Mutations in a nanobody against a Methanobrevibacter smithii methyltransferase

The target is the probable cobalt-precorrin-6B C(15)-methyltransferase (decarboxylating) of Methanobrevibacter smithii, or possibly one domain of it: MLNDMDFIKTCDVPGPTKEAIRAIILYKSAVTPNDEVVDVGCGTGGITCEFAQRAKKVTSIDTNPDAISVTKQNLEKFNLGDNVELINDSGSNALKNIDNMDIAVVGGSGRELEDILEIIDSKLNPKGRIIVTAILVDTKIEAINKLKKLNYNPKIMEVNISNGRVLDRGVMMISENPIAIISANKR

The starting binder is a nanobody (VHH) of 120 residues: EVQLVESGGGVVQPGRSLRLSCAASGFTYPVPMIHWVRQAPGKGLEWIGNIMVAGATRYNPSLKSLVTISRDDSTNTLYLQMNSLRAEDTAIYYCARRKFMSTKMQFAYWGKGTLVTVSS

Co-folded model of the target and the binder:
């Protein structure tokens, strides 16, 4: 697992996904070295870098060219990227050119979430896994409802993390925003 | 300077086992994904397999039962264990790193190779 503080960051690009959340996503993905992974909304590249260490191939997509640039810098920094393709495009456009996948992680989709999940479903291999992360209630509901319409049985987990900050007088617990992890397995 | 140096080749009888080593140096973070490839006399390059930074391995399906790749990050060394060697396994064996962000299997760093000869 990579430390959150070791990532190159910019103020205009979200992330990296926090390390505890990355650990849960990796676990839910059941990634193997033969898996092909798609990371939709790769941001700073936290998820991309973790899967690059473990999967056959990672295709990472973001609409923001600054996100693609930061993800590339982090891949270089960590000696990763040998098995990574970076795509600066909308999720729906990029996914149309991907033949199939074993794991799809959707962290940022804007108003495209339903379209993205539709395309992912059509291209997901047998026993494939979908993981959606969401902070907004509206996004959580949209993901759950779409996955149900696509005949998945989604599992929903909401994660609340507090980190200790060591001060001269003691340790203060600082809470992070809750994040939902919505996972589904294709039969 | 990034270097990959293979060793452990030699003459070996059919049916025996052999372990090759690949010493990696010049990296500032864990040794990246490394591939093992071989070239038999008069043939093209054949991919054997790779080992990822996290230690997971992938193999050429035709060789999967005969080979094992491992890594020791304390010595920055990769290993190729080969079992039940046959005359057709005679080749120069290389460890290599893929070209960064390449869309094709192109290798940017290579060792000089180590010769394995399987003969009775």
């Amino acid at each position: 697992m990579l430390n959150d503080m070791d990532f190159i960051k910019t103020c205009d690009v979200p992330g990296p996904t926090k390390e505890a959340i990355r650990a849960i996503i990796l676990y839910k993905s059941a990634v193997t070295p033969n898996d092909e992974v798609v990371d939709v909304g790769c941001g700073t590249g936290g998820i991309t870098c973790e899967f690059a260490q473990r999967a056959k191939k990672v295709t990472s997509i973001d609409t923001n060219p600054d996100a693609i640039s930061v993800t590339k810098q982090n891949l270089e920094k960590f000696n990763l990227g040998d098995n990574v393709e970076l795509i600066n495009d909308s999720g729906s456009n990029a996914l149309k050119n991907i033949d199939n996948m074993d794991i799809a992680v959707v962290g940022g989709s804007g108003r495209e979430l339903e379209d993205i999940l539709e395309i992912i479903d059509s291209k997901l291999n047998p026993k494939g896994r979908i993981i959606v992360t969401a902070i907004l209630v509206d996004t959580k509901i949209e993901a759950i409802n779409k996955l149900k319409k696509l005949n998945y049985n989604p599992k929903i987990m909401e994660v609340n993390i507090s980190n200790g900050r060591v001060l001269d007088r003691g340790v203060m617990m600082i809470s992070e925003n809750p994040i939902a992890i919505i996972s589904a397995n294709k039969r | 300077e990034v270097q990959l140096v293979e060793s452990g080749g030699g003459v070996v009888q059919p049916g025996r086992s052999l372990r090759l080593s690949c010493a990696a140096s010049g990296f500032t973070y864990p040794v990246p994904m490394i591939h093992w490839v071989r070239q038999a006399p008069g043939k093209g390059l054949e991919w054997i397999g790779n080992i990822m930074v996290a230690g997971a391995t992938r193999y050429n399906p035709s060789l999967k039962s005969l080979v094992t790749i491992s890594r020791d990050d304390s010595t920055n060394t990769l290993y190729l264990q080969m079992n039940s060697l046959r005359a057709e396994d005679t080749a120069i064996y290389y460890c290599a790193r893929r070209k960064f962000m390449s869309t094709k299997m192109q290798f940017a760093y290579w060792g000089k190779g180590t010769l394995v000869t399987v003969s009775s």

The site on the target centers on the loop from N79 to N83, flanked by helix residues K72, L75 and F78 and strand residues V84 to L86. It also takes in the target's P33, N34 and the stretch from A52 to K56. Both chains are numbered sequentially, with no antibody numbering scheme.

All structures and effects on binding described here are computed, and none is measured. Each mutant is made from and compared with the template, the best design so far, which at first is the starting nanobody.

1. What does M52N do in CDR2, where the methionine rests against target P33, Q53, R54 and A55? It is predicted to destabilize the complex greatly, and the template stays. The mutant has no reliable pose from which to read contacts, but a short polar amide is probably a poor substitute for a long nonpolar chain on this patch.

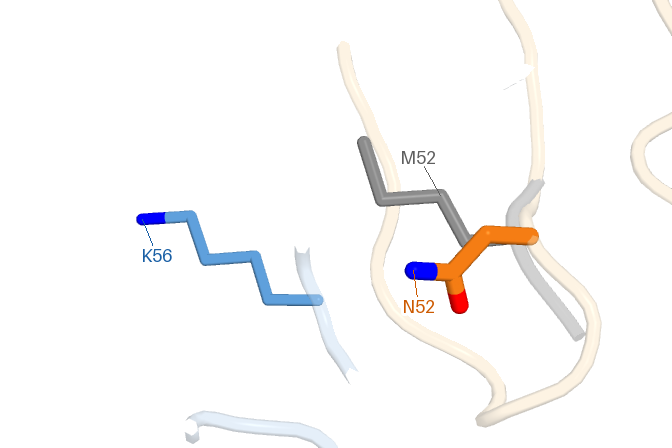
M52N near target K56, with the old binder laid onto the new pose, the old side chain in gray, the new one in orange and target residues in blue. Only one of the repeated predictions is pictured each time, with dashes for its possible hydrogen bonds; the description keeps to bonds found in a majority of the models.

2. Binder M33 touches target N83, binder M52 covers the patch around target P33, and binder A54 meets target Q53. How do M33E, M52F and A54G fare together? The combination is predicted to be very harmful and is dropped. Its placement on the target is uncertain. A new negative charge near target D82, a bulky ring or a looser backbone could each be responsible.

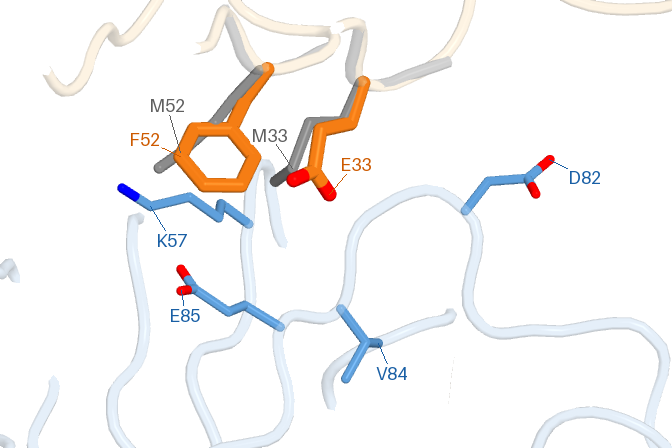
M52F and M33E with target K57, D82, V84 and E85, the old binder overlaid on the new pose.

3. What follows from V31N and R98K, given that the valine has no lasting target contact and the arginine lies against target D82, hydrogen bonding to its backbone? The pair is predicted to stabilize the complex and enters the template. K98 keeps the hydrogen bond, N31 finds no steady partner, and binder M52 loses touch with target Q53. These contacts do not explain the gain.

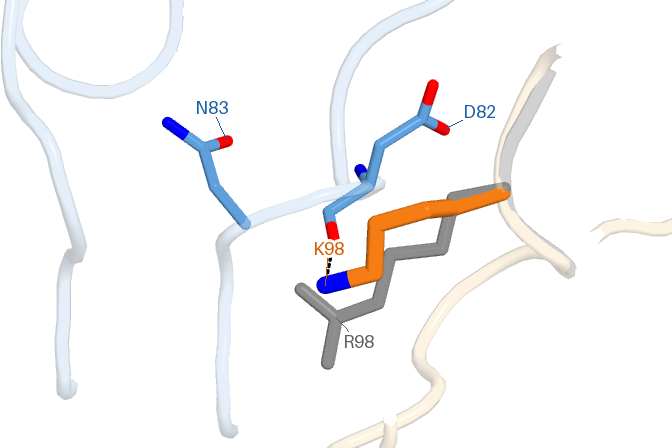
R98K beside target D82 and N83.

4. Binder Y29 grazes target K77 and N79, while binder M101 sits against target G81, V84 and L86 and shares a backbone hydrogen bond with G81. What is the effect of Y29L with M101V? This mutant is predicted to be harmful, so the template stands. Neither new residue holds a contact, and the pose shifts: binder N31 and H35 gain hydrogen bonds, but the salt bridge from binder R97 to target D82 is lost. Valine may be too short to reach the nonpolar patch, although Y29L could also contribute.

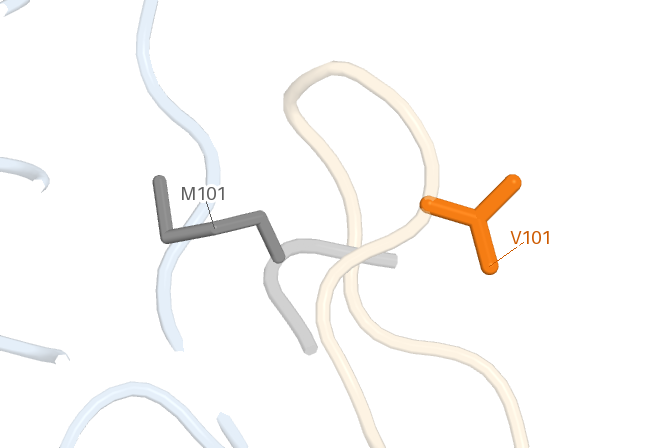
M101V, with the old binder overlaid on the new pose and no target residue near enough to draw.

5. Binder M52 now contacts target P33 and A55, and binder M101 still lies on target G81, V84 and L86. What happens with M52S and M101L? A large destabilization is predicted, and the mutant is set aside without a dependable pose. Serine, like asparagine before it, is small and polar, which suggests that position 52 needs more nonpolar surface. This pair alone cannot assign the blame.

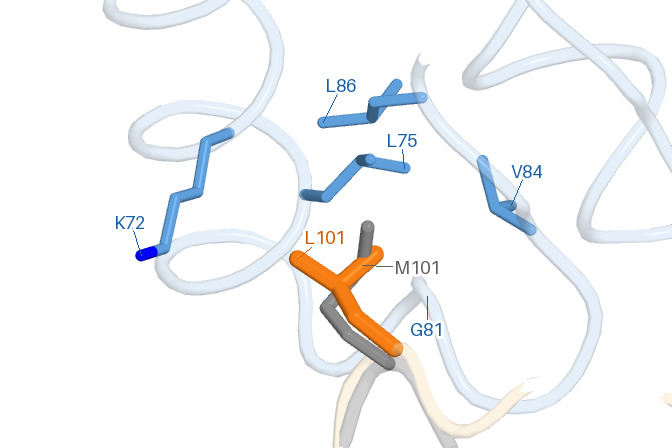
M101L among target K72, L75, G81, V84 and L86.

6. How does M101L, at that same patch, fare alongside A54L, whose alanine touches target Q53 and shares a backbone hydrogen bond with it? Together they are predicted to be slightly helpful, and both are kept. L54 lacks that hydrogen bond but spans target Q53 and R54, while L101 contacts target K72, G81, V84 and L86. Broader nonpolar contact may account for the gain. Since L101 is tolerated here, M52S becomes the likelier cause of the previous loss.

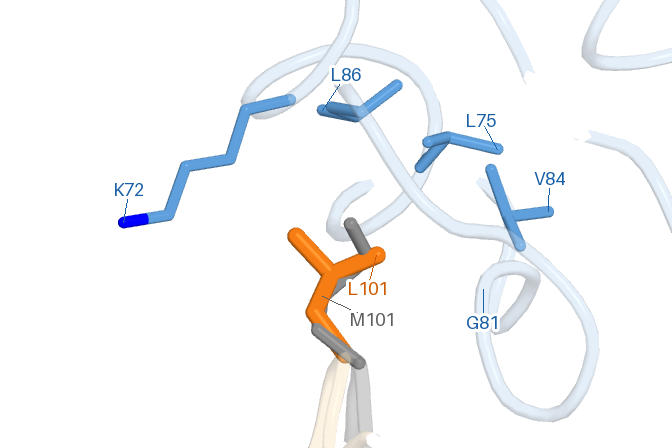
M101L with target K72, L75, G81, V84 and L86 around it.

7. In CDR3, the ring of F100 leans on target K72, L75, E76 and G81. What does F100R change? It is predicted to be harmless but no real help, leaving the template as it is. The arginine forms a salt bridge with target D82 and hydrogen bonds to the backbone of target L75 and L80. Binder S102 and T103 pick up contacts, while binder L101 loses its packing against target G81 and V84. The polar gains seem roughly to offset the lost packing.

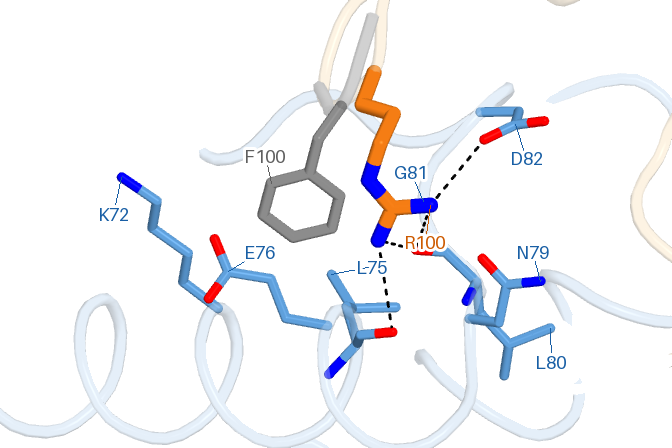
F100R with target K72, L75, E76 and N79 to D82.

8. Binder M52 lies against target P33, R54 and A55, and binder A56 also touches that proline. What if M52L and A56G accompany F100R, which again replaces the ring beside target L75? The trio is predicted to stabilize the complex slightly and is carried forward. L52 keeps the methionine's partners, G56 only brushes target P33, and R100 bonds to target D82 and the backbone of L80. Binder L54 gains a backbone hydrogen bond to target Q53, and binder R58 reaches target N34. As F100R alone is neutral, the CDR2 mutations probably supply the gain, by themselves or in concert with it.

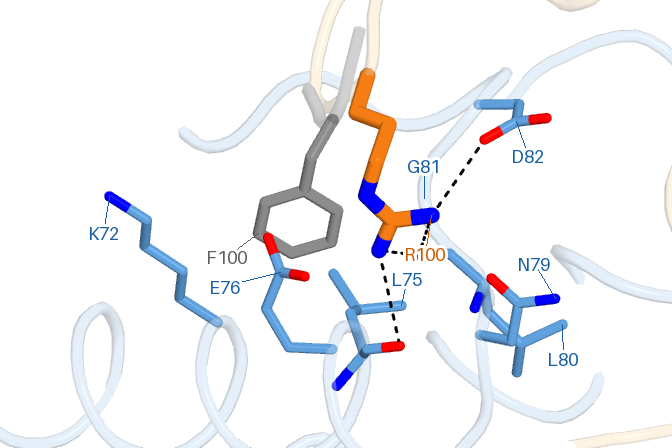
F100R shown against target K72, L75, E76, N79, L80, G81 and D82.

9. What comes of V53P and M105G, where the valine touches target Q53 and L80 and the methionine has no regular target contact? They are predicted to be slightly helpful and join the template. P53 keeps the valine's partners, and G105 has none. Binder R100 trades its bonds to target L80 and D82 for packing along that loop and a hydrogen bond to the backbone of target E76, and binder K98 loses its bond to D82. Proline may stiffen CDR2 in a suitable shape, but its effect is not separated from the glycine's.

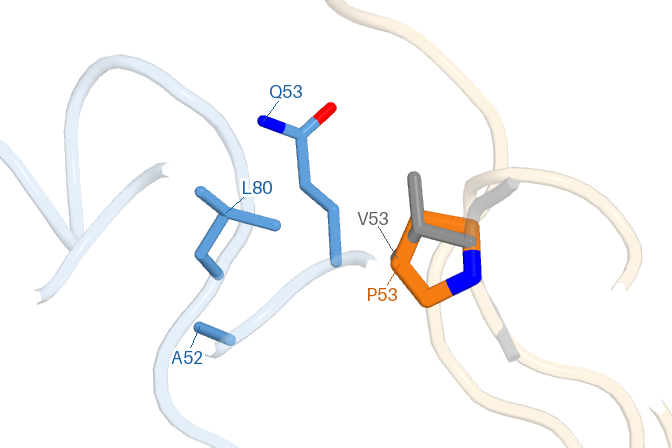
V53P next to target A52, Q53 and L80.

10. Binder P32 makes only glancing contact with target N79. How does the complex respond to P32A? A slight stabilization is predicted, and the alanine is retained. It hardly touches target D82, but its neighbors rearrange: binder N31 hydrogen bonds to the backbone of target F78, and the backbone of binder M33 bonds to target D82. Binder Y29, R97 and R100 each lose a contact. Removing the proline plausibly lets CDR1 settle against the target loop.

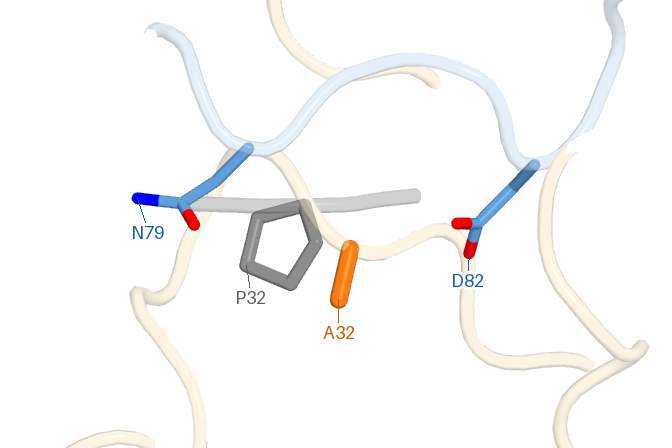
P32A near target N79 and D82.

11. In this template, G56 skims target P33, while R100 lies along target N79 to G81 and again has its hydrogen bond to the L80 backbone and salt bridge with D82. What do G56F and R100Q do? The pair is predicted to destabilize the complex and is not kept. F56 rests on target P33, and Q100 keeps the L80 bond but offers D82 only a neutral hydrogen bond. Binder L54 also loses its backbone bond to target Q53. The cost may come from the missing charge, from strain in CDR2, or from both.

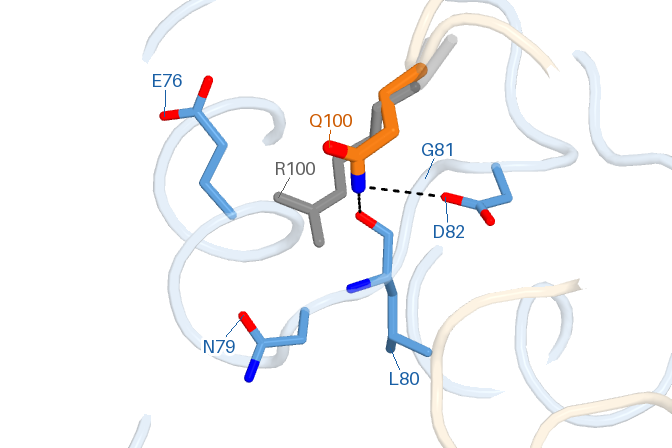
R100Q with target E76 and N79 to D82.

12. Binder P53 contacts target Q53 and L80, and binder K98 now only just reaches target D82. Where do P53N and K98N lead? They are predicted to be very harmful, and the template is unchanged. N53 keeps Q53 but loses L80, while N98 remains as marginal as the lysine. Binder N31 also loses its hold on target F78 and L80. A polar side chain at 53 may suit this spot less well than valine or proline, though an effect of N98 on the shape of CDR3 is also possible.

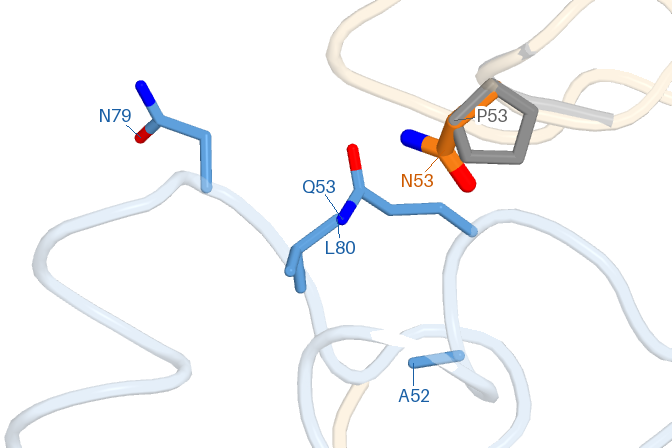
P53N among target A52, Q53, N79 and L80.

13. Binder Y29 has no persistent contact, whereas binder M33 lies against target D82 and N83 and bonds to D82 through its backbone. What is the result of Y29F with M33H? This mutant is predicted to stabilize the complex and becomes the template. H33 preserves the methionine's contacts and adds hydrogen bonds to target N83 and the backbone of target A52, while F29 has no steady partner. Binder R100 gains a bond to target N79, though binder N31, P53 and L54 each give up a contact. A histidine linking two segments of the target is the likelier explanation, but it is not tested alone.

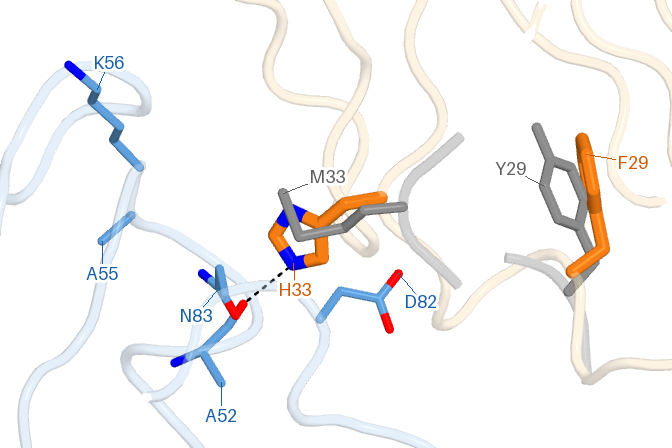
M33H and Y29F with target A52, A55, K56, D82 and N83.

14. Binder N31 bonds to the backbone of target F78 and touches N79, while binder L101 contacts target K72, V84 and L86. How do N31V and L101M, both returns to starting residues, perform? They are predicted to be harmful and are discarded. V31 still touches N79, but its side chain cannot hydrogen bond. M101 leaves target V84 for L75 and E76, and binder R100 parts from target N79. Lost hydrogen bonds to the target or the altered fit at 101 could explain the decline.

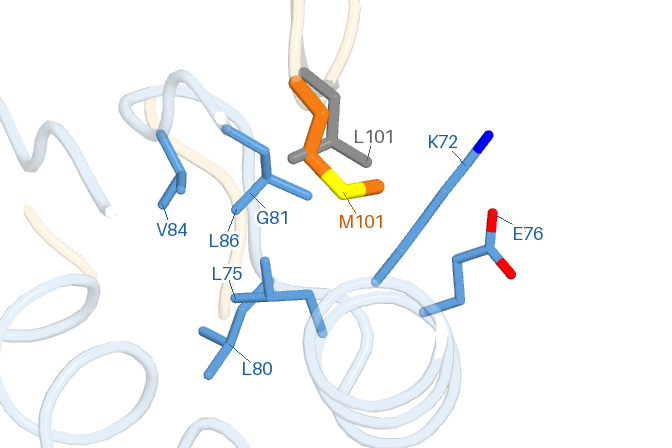
L101M surrounded by target K72, L75, E76, L80, G81, V84 and L86.

15. Binder T28 hydrogen bonds to target N79, and binder R58 to target N34 and the backbone of P33, close to the like charge of target K56. What happens with T28N and R58Y? The mutations are predicted to destabilize the complex, so neither is adopted. Both new residues stay in contact with the same partners, but those hydrogen bonds vanish, as does the one from binder R100 to target N79. These losses apparently outweigh any relief of charge repulsion.

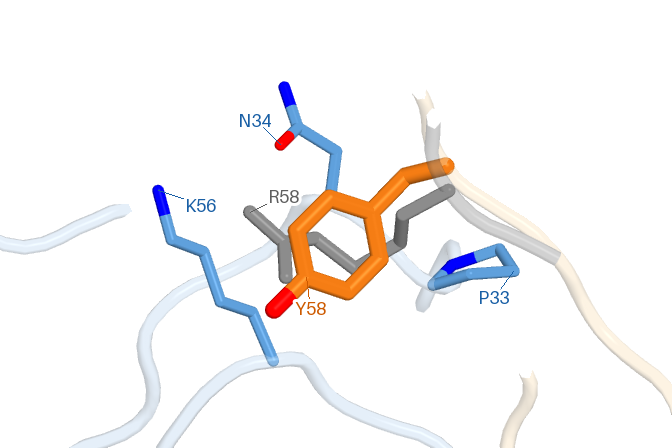
R58Y beside target P33, N34 and K56.

16. Binder L52 covers target P33, R54 and A55, and binder R100 runs along target N79 to D82, hydrogen bonding to N79. What do L52M and R100F bring? The exchange is predicted to be about neutral, and the template is retained. M52 covers the same patch, F100 turns to target L75, E76 and G81, and binder R58 loses its bond to the backbone of target P33. As in mutant 7, aromatic packing at 100 seems about as useful as arginine's polar contacts.

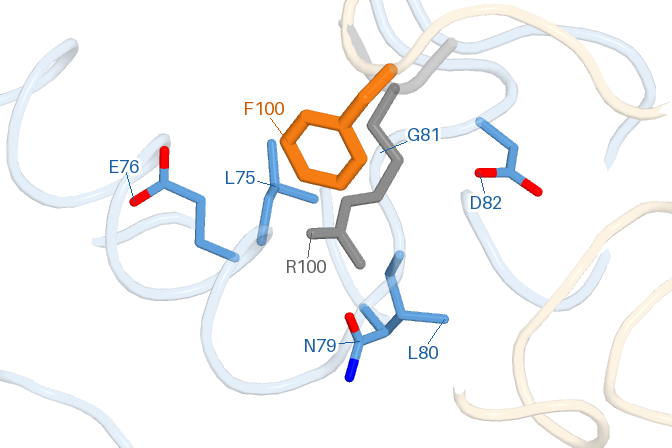
R100F with target L75, E76 and N79 to D82.

The best design overall is mutant 13, which carries Y29F, V31N, P32A, M33H, M52L, V53P, A54L, A56G, R98K, F100R, M101L and M105G. Its interface is modelled with confidence, and it is predicted to form a far more stable complex than the starting nanobody.

Its sequence is: EVQLVESGGGVVQPGRSLRLSCAASGFTFPNAHIHWVRQAPGKGLEWIGNILPLGGTRYNPSLKSLVTISRDDSTNTLYLQMNSLRAEDTAIYYCARKKRLSTKGQFAYWGKGTLVTVSS

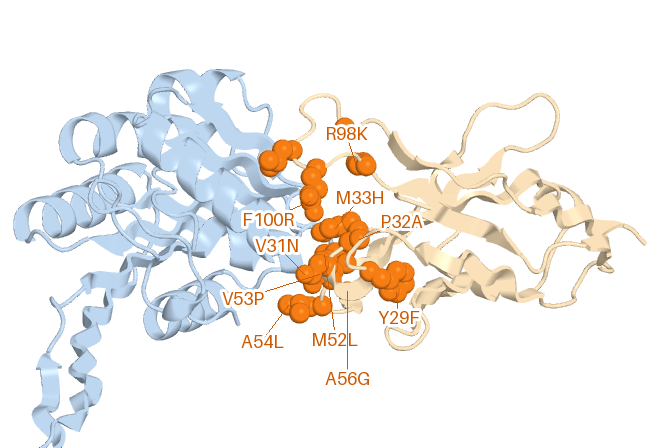
The whole final complex, with the target in pale blue, the binder in pale orange and side chains that differ from the start as orange spheres.

The predictions favor a binder that meets the target's F78 to N83 segment with polar groups. In CDR1, that means hydrogen bonding side chains such as T28, N31 and H33, with alanine slightly preferred to proline at 32. In CDR3, R97 supplies a positive charge for target D82, while position 100 does about equally well with arginine or phenylalanine.

On either side, the predictions favor nonpolar side chains of moderate size: leucine or methionine at binder 52 against target P33, R54 and A55, proline or valine at 53 and leucine at 54 against target Q53, and leucine at 101 against target K72, V84 and L86. Binder R58 appears worth keeping for its hydrogen bonds, despite the nearby target K56.

The clearest thing to avoid is a small polar residue at binder 52. On the weaker evidence of combined mutations, the predictions also disfavor asparagine at binder 53, valine at 101, glutamate at 33, glutamine at 100, and replacements that strip the hydrogen bonds from 28, 31 or 58.